The starting design is a 72-residue helical minibinder that sits against the C-terminal region of D7R1, a short form salivary protein of the mosquito Anopheles gambiae. All structures and binding effects described here are inferred by computation, not observed.

Target: NTVKKCEKKMPASLKSQLCEIRKYKLLDTPDMDKHMDCVMKALDFVRPDGTGDYHKLIKPLNAIEKDRKHDFNLEKCGGQTQHLPVGKRANAYYKCLVESTSGDAFKKVFDTVELVKAKKLPALSQYSSVVDKLMKKIDDKICN

Starting design: SEAYIKKIIRKKLKQLKGGAKKLEFSEEELKEIGQYTPEELALLVEDLDDDEEISSELTEALAAARAKARAQ

Here is the predicted structure of the unmutated complex.
Amino acid sequence: NTVKKCEKKMPASLKSQLCEIRKYKLLDTPDMDKHMDCVMKALDFVRPDGTGDYHKLIKPLNAIEKDRKHDFNLEKCGGQTQHLPVGKRANAYYKCLVESTSGDAFKKVFDTVELVKAKKLPALSQYSSVVDKLMKKIDDKICN
Amino acid sequence: SEAYIKKIIRKKLKQLKGGAKKLEFSEEELKEIGQYTPEELALLVEDLDDDEEISSELTEALAAARAKARAQ
């Protein structure tokens, strides 16, 4: 249940873009739908049916930057994507959040949870500049 | 010191790569580990090891060792 396990399962065509995807490149393809379904579930940001899980994100987002926009963006992105086919929901939800005014905070939460789930940070770790430094070290190994 | 904590981490990485199932830490090692935040230890481990599974295992062990050191 880690992002790394999802990345190992990527088809070769998508894997050639792994580094850009890890830097939040958005793709609207069936391969990306499958990948983001795996990733968003591994991070617990979506339910098993791919619908956005508001309660998993609202507090972490407000811990980064306390702002009413996070509530609005989570509700909007959840509402816009819940009617899509199950396999497409997670990628659409991810794209909506990344493109929203909560996008910068969402990326910080995403990176922090990825590291915690990978056991690279202690459980319950919150975002700090260490997350950025640690992610850079990891990405340098993957991409160089 | 940074040199000493790196020496500890390298020694433990070698032990894990050699198949050790449980790491032990001396009182001197615990004292040094306790001087760092868990986040600092995670950064140092990532700098010194390329194996994600080993790095994650050591990071957990160092967090536990640090907690033990600070409970004293």
């Amino acid at each position: 249940n880690t992002v790394k396990k999802c990345e190992k399962k990527m088809p070769a065509s998508l894997k050639s873009q792994l580094c850009e995807i890890r830097k939040y490149k958005l793709l609207d393809t069936p391969d990306m739908d499958k990948h983001m379904d795996c990733v968003m579930k591994a991070l617990d940001f979506v339910r098993p049916d791919g619908t956005g899980d508001y309660h998993k994100l609202i507090k972490p987002l407000n811990a980064i930057e306390k702002d009413r926009k996070h509530d609005f963006n989570l509700e909007k992105c959840g509402g816009q994507t819940q009617h899509l086919p199950v396999g497409k929901r997670a990628n659409a939800y991810y794209k909506c959040l990344v493109e929203s005014t909560s996008g910068d905070a969402f990326k910080k939460v995403f990176d922090t949870v990825e590291l915690v789930k990978a056991k690279k940070l202690p459980a319950l770790s919150q975002y700090s500049s260490v997350v950025d430094k640690l992610m850079k070290k990891i990405d340098d190994k993957i991409c160089n | 010191s940074e040199a000493y904590i790196k020496k500890i981490i390298r020694k433990k990485l070698k032990q894990l790569k050699g198949g050790a199932k449980k790491l032990e830490f001396s009182e001197e090692e615990l004292k040094e580990i306790g001087q760092y935040t868990p986040e600092e230890l995670a950064l140092l481990v990532e700098d010194l090891d390329d194996d994600e599974e080993i790095s994650s295992e050591l990071t957990e062990a160092l967090a536990a060792a640090r907690a033990k050191a600070r409970a004293q």

The binder's third helix lays P38, E39 and L43 on a largely nonpolar patch formed by target L121, P122, V130 and L134. Binder E46, D47, D50 and E52 form salt bridges among target K120, K137, K141 and K4, while S56 and E60 in the fourth helix meet target K119. Each mutant is built on and compared with the working design, the best so far.

## Mutant 1: D47W

Binder D47, in helix 3, forms a salt bridge with target K137. Against the target, the D47W form is predicted to perform worse than the working design. Its placement is uncertain, but an indole cannot replace the charge pairing, which may explain the loss.

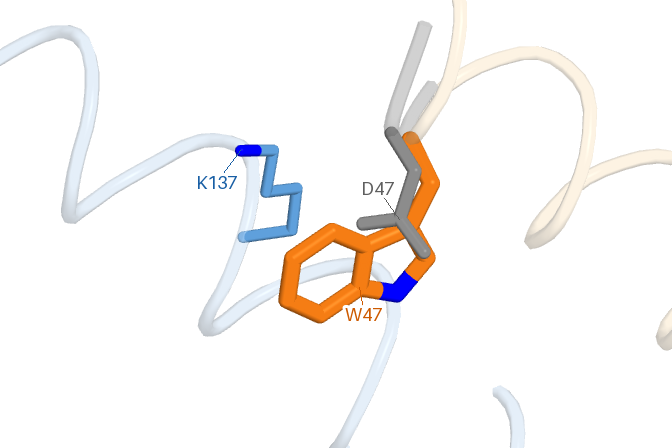
D47W beside target K137, with the old side chain in gray, the new one in orange and target residues in blue. Each close-up shows one of several predicted models, with close polar atoms joined by dashes; the text follows the consensus of the predictions, so the two can differ.

## Mutant 2: L43A+E52D+S56Q+T59I

Binder L43 rests on target V130, K133, L134 and K137. In helix 4, E52 pairs with target K4, S56 hydrogen-bonds to the backbone of target A118, and T59 grazes the same loop. Predicted binding is impaired. No reliable pose emerges. Shrinking L43 plausibly costs nonpolar packing, though any of the substitutions could contribute.

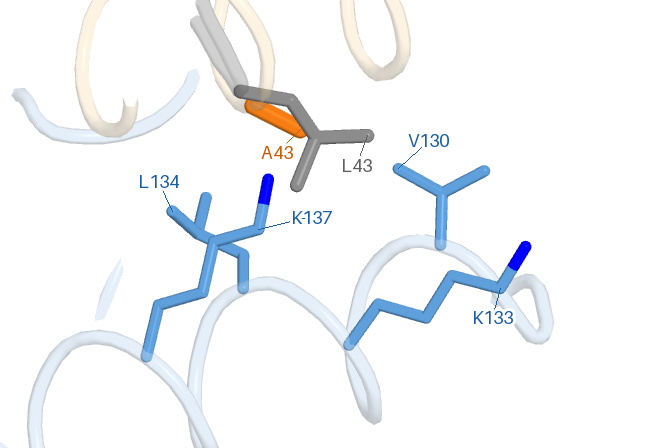
L43A with target V130, K133, L134 and K137.

## Mutant 3: E39L+L43D+E46A+E52Y

Binder E39 and L43 cover the nonpolar patch, E46 bridges to target K120 and K141, and E52 to target K4. In this binder, the combination reduces computed binding. The new contacts are unresolved, but aspartate at 43 would bring a charge onto nonpolar surface, where shedding its water is costly.

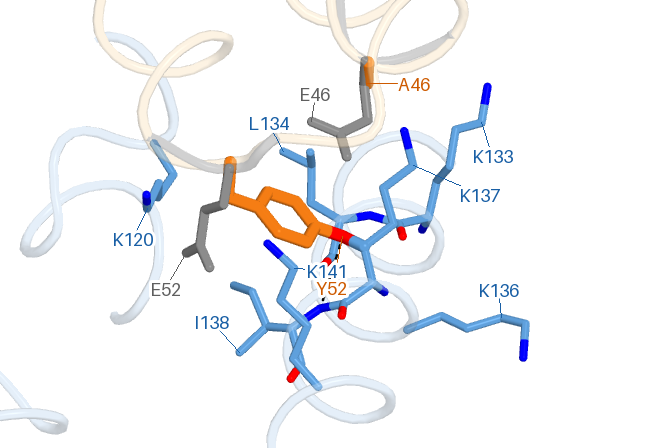
E52Y and E46A with target residues including K120, L134 and K141, the old binder laid onto the new pose.

## Mutant 4: L43A+E46Y+E60K

Binder L43 and E46 both lean on target L134 and K137, and E60 pairs with target K119. Relative to the working design, predicted affinity is neither clearly raised nor lowered, and the mutant is not kept. With no dependable pose, contacts cannot explain why such different side chains are tolerated. Gains and losses may cancel.

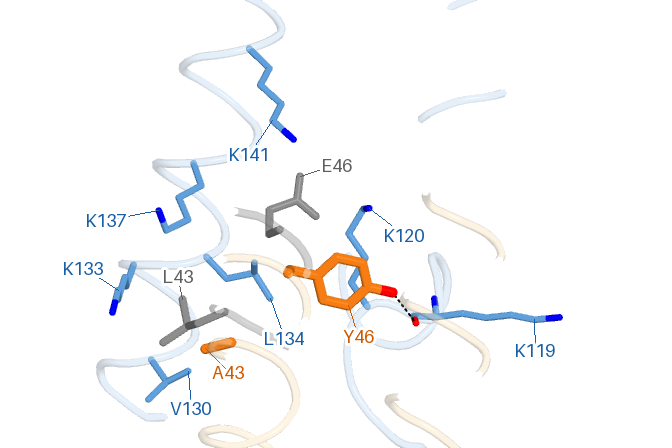
E46Y and L43A with target residues including K120, V130, L134 and K141.

## Mutant 5: E46I+D47Y+E52Y+E60Y

Each replaced residue is an acid paired with lysine, together engaging target K4, K119, K120, K137 and K141. This variant is expected to perform worse than the working design. How it docks is unclear, but removing so much negative charge probably weakens attraction to a lysine-rich site.

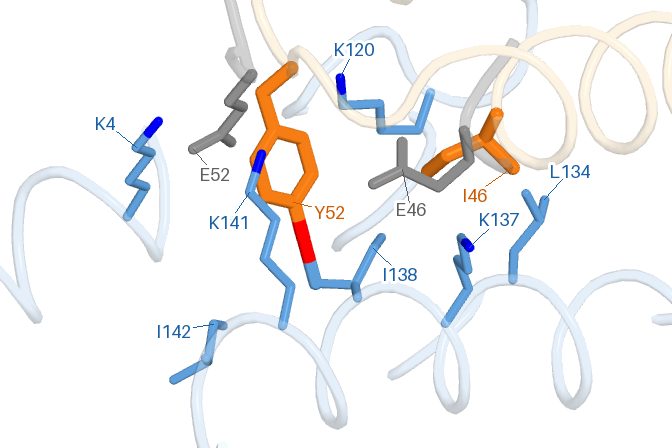
E46I and E52Y with target residues including K4, K120, L134 and K141.

## Mutant 6: E46N

Binder E46, in helix 3, forms salt bridges with target K120 and K141 while lying against nonpolar L134 and I138 on the target. With E46N, the binder is predicted to hold the target more firmly, and this becomes the working design.

N46 keeps only the contact with target L134. Elsewhere, binder E39 gains a hydrogen bond to target S125 and binder S56 one to the backbone of target K119, while binder P38, D47 and E52 lose some packing. A neutral side chain may be easier to bury beside leucine than a carboxylate, even one with charged partners.

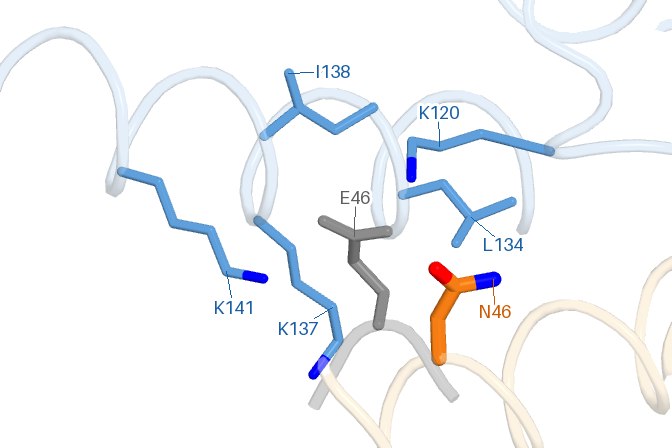
E46N with target K120, L134, K137, I138 and K141.

## Mutant 7: E39I+A42Y+N46D+S56Q

Binder E39 hydrogen-bonds to target S125, A42 lies just off target L121, N46 meets target L134, and S56 bonds to the backbone of target K119. The mutant is predicted to perform far worse than the working design. It has no trustworthy pose. Tyrosine may crowd the space at 42, and aspartate returns a charge to 46.

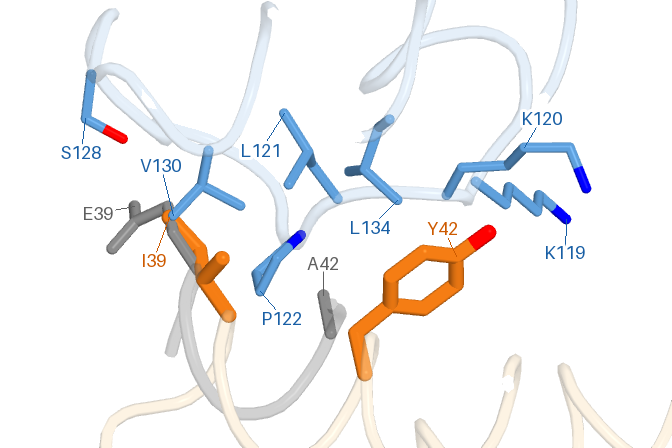
E39I and A42Y with target residues including L121, P122, V130 and L134.

## Mutant 8: E39M

Besides its hydrogen bond to target S125, binder E39 lies along target L121 and V130. Modelled binding is essentially unchanged, so glutamate stays. Methionine keeps the packing and adds target Q126 but gives up the hydrogen bond, while binder P38, A42 and E52 gain contacts. Extra packing seems to offset the lost polar interaction.

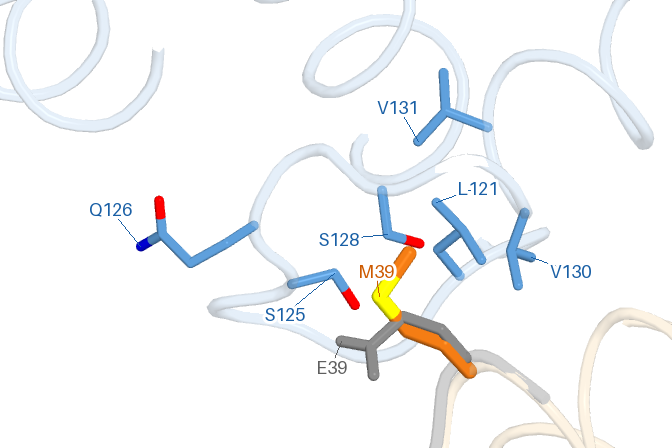
E39M with target residues including L121, S125, Q126 and V130.

## Mutant 9: E39L+S56M+T59M+A63M

Binder E39 and S56 hydrogen-bond to the target loop, at S125 and K119 respectively, while T59 and A63 in helix 4 rest on target P122. These substitutions sharply reduce predicted binding. The geometry is undetermined, but both hydrogen-bonding side chains are gone, and the methionines may be too bulky for helix 4 to sit close.

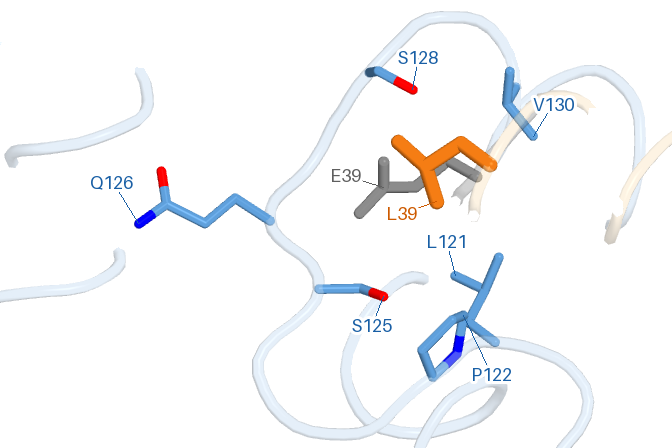
E39L with target residues including L121, S125 and V130.

## Mutant 10: P38W+E39L+T59Y+E60W

Binder P38 brushes target P122 and T59 rests on it, E39 bonds to target S125, and E60 now only skims target K119. Computed affinity is greatly lowered. No pose is convincing. Large aromatic rings around the target loop could hold the surfaces apart.

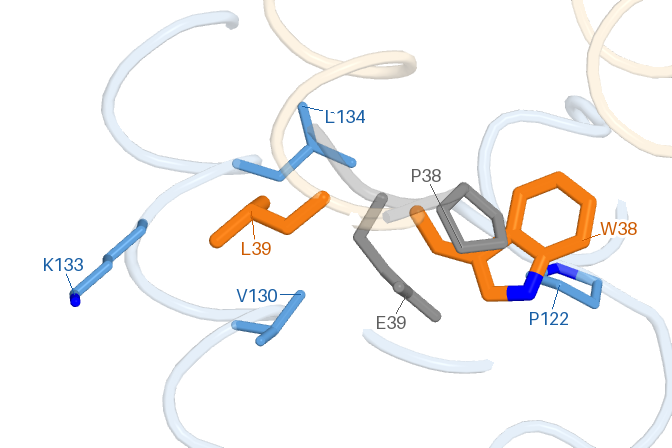
E39L and P38W with target P122, V130, K133 and L134, the old binder laid onto the new pose.

## Mutant 11: Q35E+D47E+T59I+K68E

Binder D47 pairs with target K137 and T59 touches target P122, whereas Q35 in helix 2 and K68 in helix 4 have no lasting contact. This variant is predicted to outperform the working design and replaces it.

E47 keeps the salt bridge and also lies against target K137, and I59 spans target K120 and P122. Binder N46 gains a hydrogen bond to the backbone of target K120, A42 reaches target L121, and E60 reaches target P122, though binder S56 loses its hydrogen bond. Closer packing and a more negative charge may both help, but no single substitution can be credited.

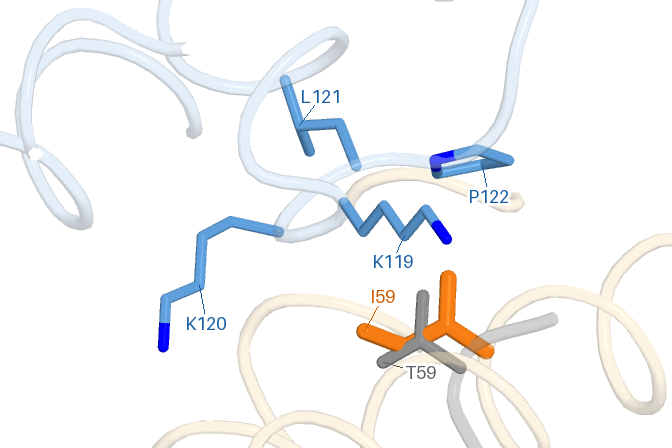
T59I with target K119, K120, L121 and P122.

## Mutant 12: P38V+E39Y+L43K+S56Q

Binder P38 borders target P122, E39 and L43 share target V130, and S56 touches target K119. With these substitutions, the binder is expected to hold the target far less firmly. Its position is unresolved. Lysine at 43 is a likely liability, since it would face nonpolar surface flanked by target K133 and K137.

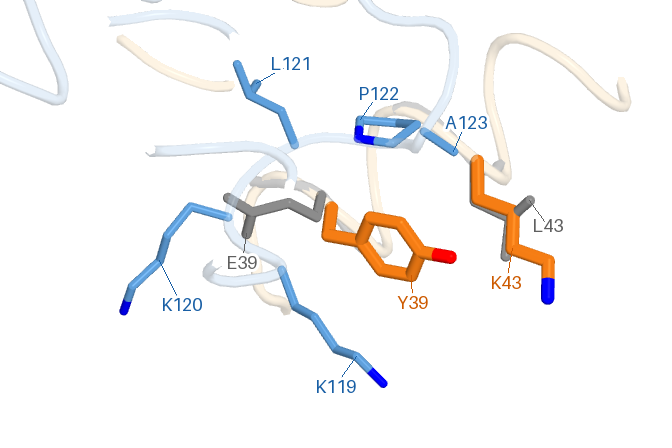
E39Y and L43K with target K119 through A123, the old binder laid onto the new pose.

## Mutant 13: N46F

Binder N46 touches target L134 and hydrogen-bonds to the backbone of target K120. The N46F form is predicted to perform on a par with the working design, which keeps asparagine.

The ring lies against target L134, K137, I138 and K141. Binder E52 gains a salt bridge to target K120, but binder D50 loses its bridge to target K141, and some helix 4 packing goes too. Position 46 apparently accepts quite different neutral residues, with nonpolar contact standing in for the hydrogen bond.

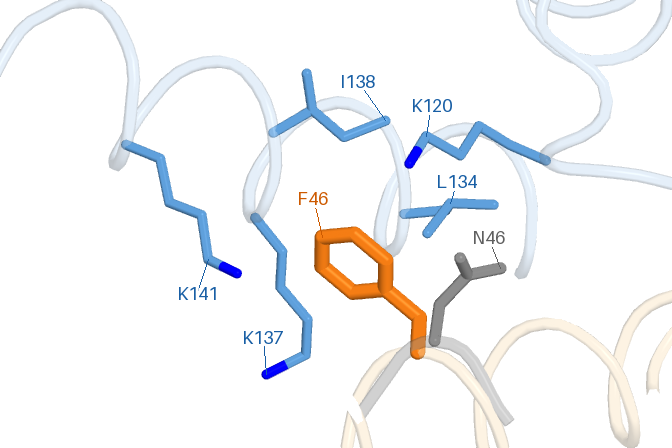
N46F with target K120, L134, K137, I138 and K141.

## Mutant 14: I5M+E27Q+D49S

Binder I5 is in helix 1, E27 in helix 2 and D49 in the loop after helix 3, and none consistently touches the target in the working design. The combination slightly boosts predicted binding and is carried forward. The new residues make no persistent contacts either, so the interface does not explain this small gain.

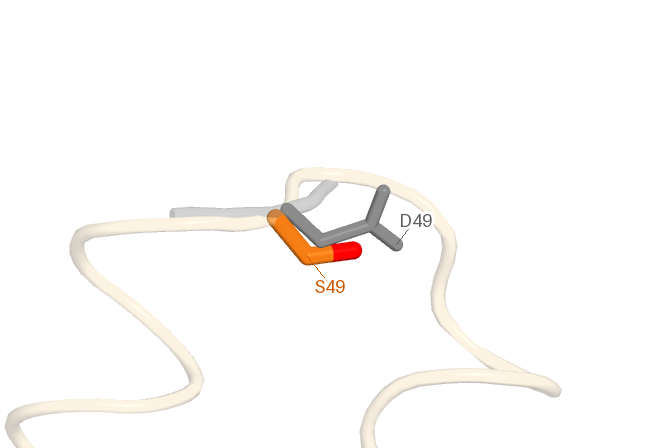
D49S, with no target residue near enough to draw.

## Mutant 15: E39Y+E40L+L43R+D50Q

Binder E39 hydrogen-bonds to target S125 and the backbone of target Q126, E40 grazes target V130, L43 covers the nonpolar patch, and D50 pairs with target K141. Predicted affinity falls far below that of the working design. The pose is unreliable, but removing acids and adding arginine would be a poor match for the target's lysines.

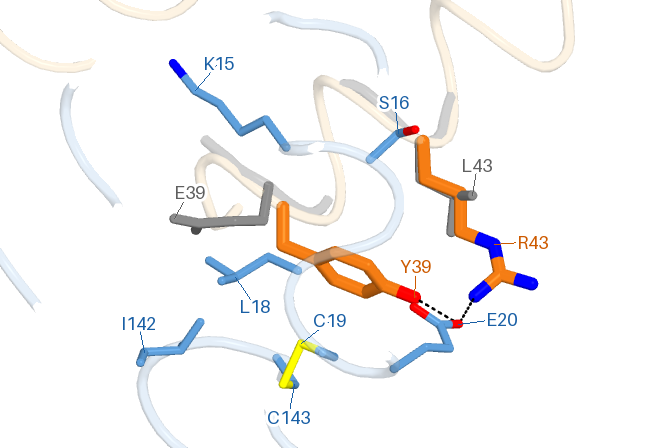
E39Y and L43R with target residues including K15, L18, E20 and I142, the old binder laid onto the new pose.

## Mutant 16: F25Y+S55A+A61S

Binder F25 lies in a loop and S55 and A61 in helix 4, all without stable target contact. This variant is computed to perform about as well as the working design and is not adopted. The new residues also stay off the target, which probably accounts for the tolerance. A salt bridge appears between binder E52 and target K120 without evident benefit.

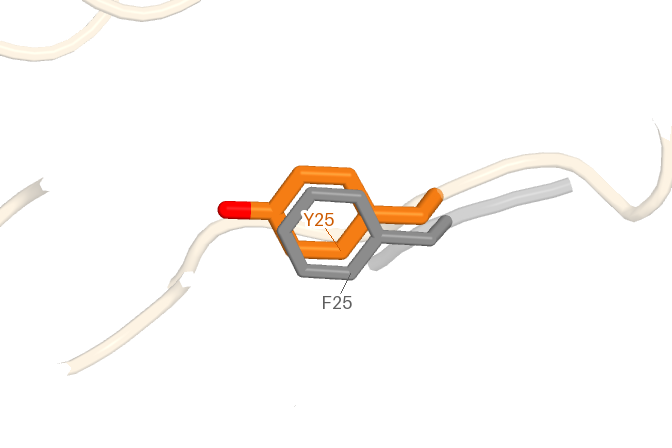
F25Y, with no target residue near enough to draw.

## Mutant 17: N46E+E47W+S56E+I59W

Binder N46 bonds to the backbone of target K120, E47 now lightly touches target K137, S56 meets target K119, and I59 covers target K120 and P122. The mutant is predicted to grip the target much less firmly. Its contacts cannot be assigned with confidence. Charge at 46 and the bulk of the tryptophans are both plausible causes.

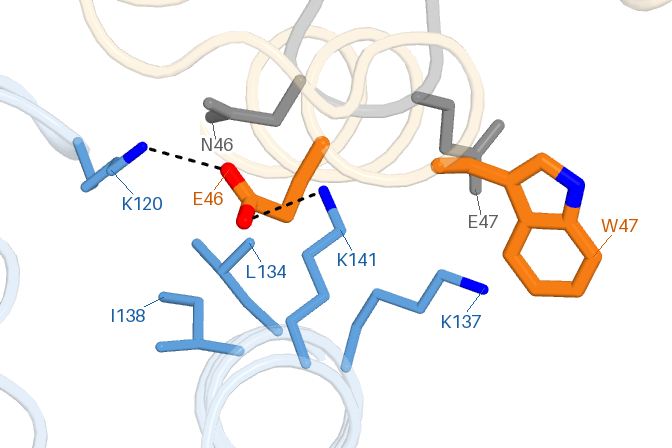
N46E and E47W with target K120, L134, K137, I138 and K141.

## Mutant 18: P38Y+N46Q+E60W

Binder P38 is at the edge of target P122, N46 links target K120 and L134, and E60 rests on target P122 while hydrogen-bonding to the backbone of target A123. This form is modelled as performing far worse than the working design.

Y38 reaches target P122 and L124, Q46 retains the bond to target K120, and W60 covers target P122 and A123. Binder S56 regains its hydrogen bond, but those from position 60 to target A123 and from E39 to target S125 disappear. Added aromatic contact may not repay these losses, although the contacts do not fully explain so large a drop.

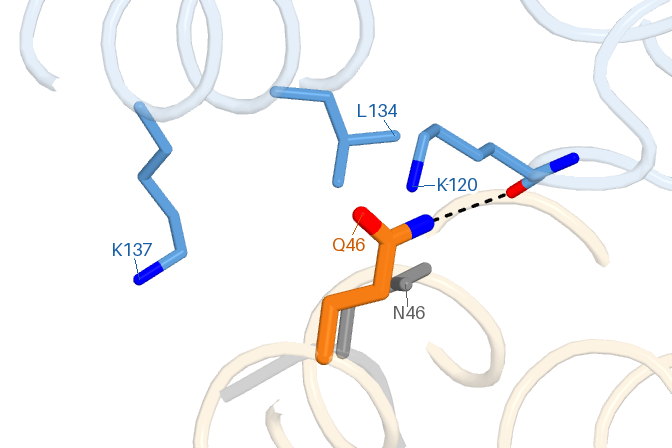
N46Q with target K120, L134 and K137.

## Mutant 19: E39V+N46E+I59M

Binder E39 hydrogen-bonds to target S125 and Q126, N46 bonds to the backbone of target K120, and I59 lies across target K120 and P122. Predicted binding is severely impaired.

E46 recovers its salt bridges to target K120 and K141. However, V39 makes only nonpolar contacts, with target L121, V130 and V131, M59 scarcely reaches target K120, and binder A42 leaves target L121. The restored bridges seem unable to make up for a looser hold on the target loop.

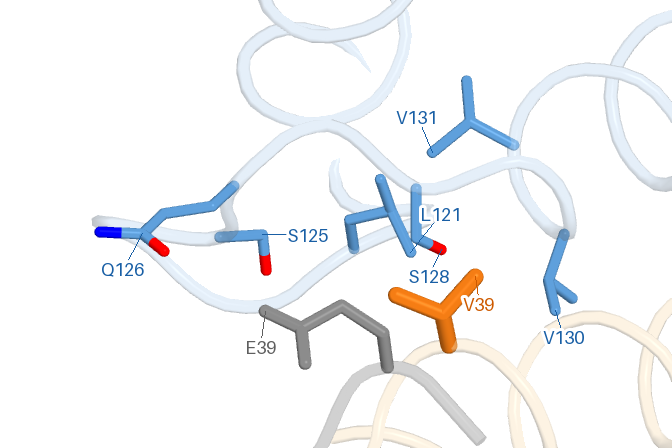
E39V with target residues including L121, S125, Q126 and V130.

## What the predictions favor

The best design overall is mutant 14, which carries I5M+E27Q+Q35E+E46N+D47E+D49S+T59I+K68E relative to the start. It is predicted to bind far better than the starting design, with moderate confidence in the modelled interface.

Final design: SEAYMKKIIRKKLKQLKGGAKKLEFSQEELKEIGEYTPEELALLVNELSDDEEISSELIEALAAARAEARAQ

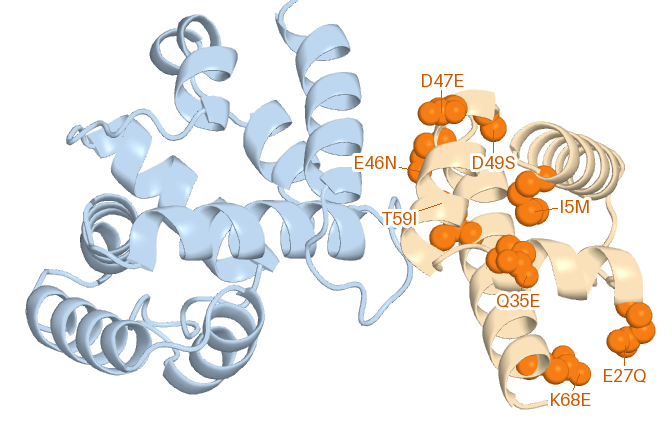
The final complex, with the target in pale blue, the binder in pale orange and side chains that differ from the start as orange spheres.

The target offers a small nonpolar patch and an adjoining loop, surrounded by lysines. On the patch, the predictions favor a small binder residue at 42 and leucine at 43. Every mutant with a charge at 43 loses ground, and alanine gives mixed results, always alongside other substitutions. Position 39 suits a long, unbranched side chain: glutamate packs while hydrogen-bonding to target S125 and Q126, and methionine does about as well.

Binder position 46 has the clearest evidence from single substitutions. A neutral residue is favored beside target L134, with asparagine predicted to beat glutamate and phenylalanine to match asparagine. Along the target loop from K119 to A123, the favored arrangement is a close fit of binder S56, I59, E60 and A63, combining modest side chains with a hydrogen bond to the target backbone. At the rim, the predictions favor acids at binder 47, 50 and 52, near target K137, K141 and K4.

They argue against stripping those acids, placing tryptophan at 47, or loading the loop-facing positions with several bulky residues at once. A mutant that shows new salt bridges or more packing is not necessarily predicted to bind better.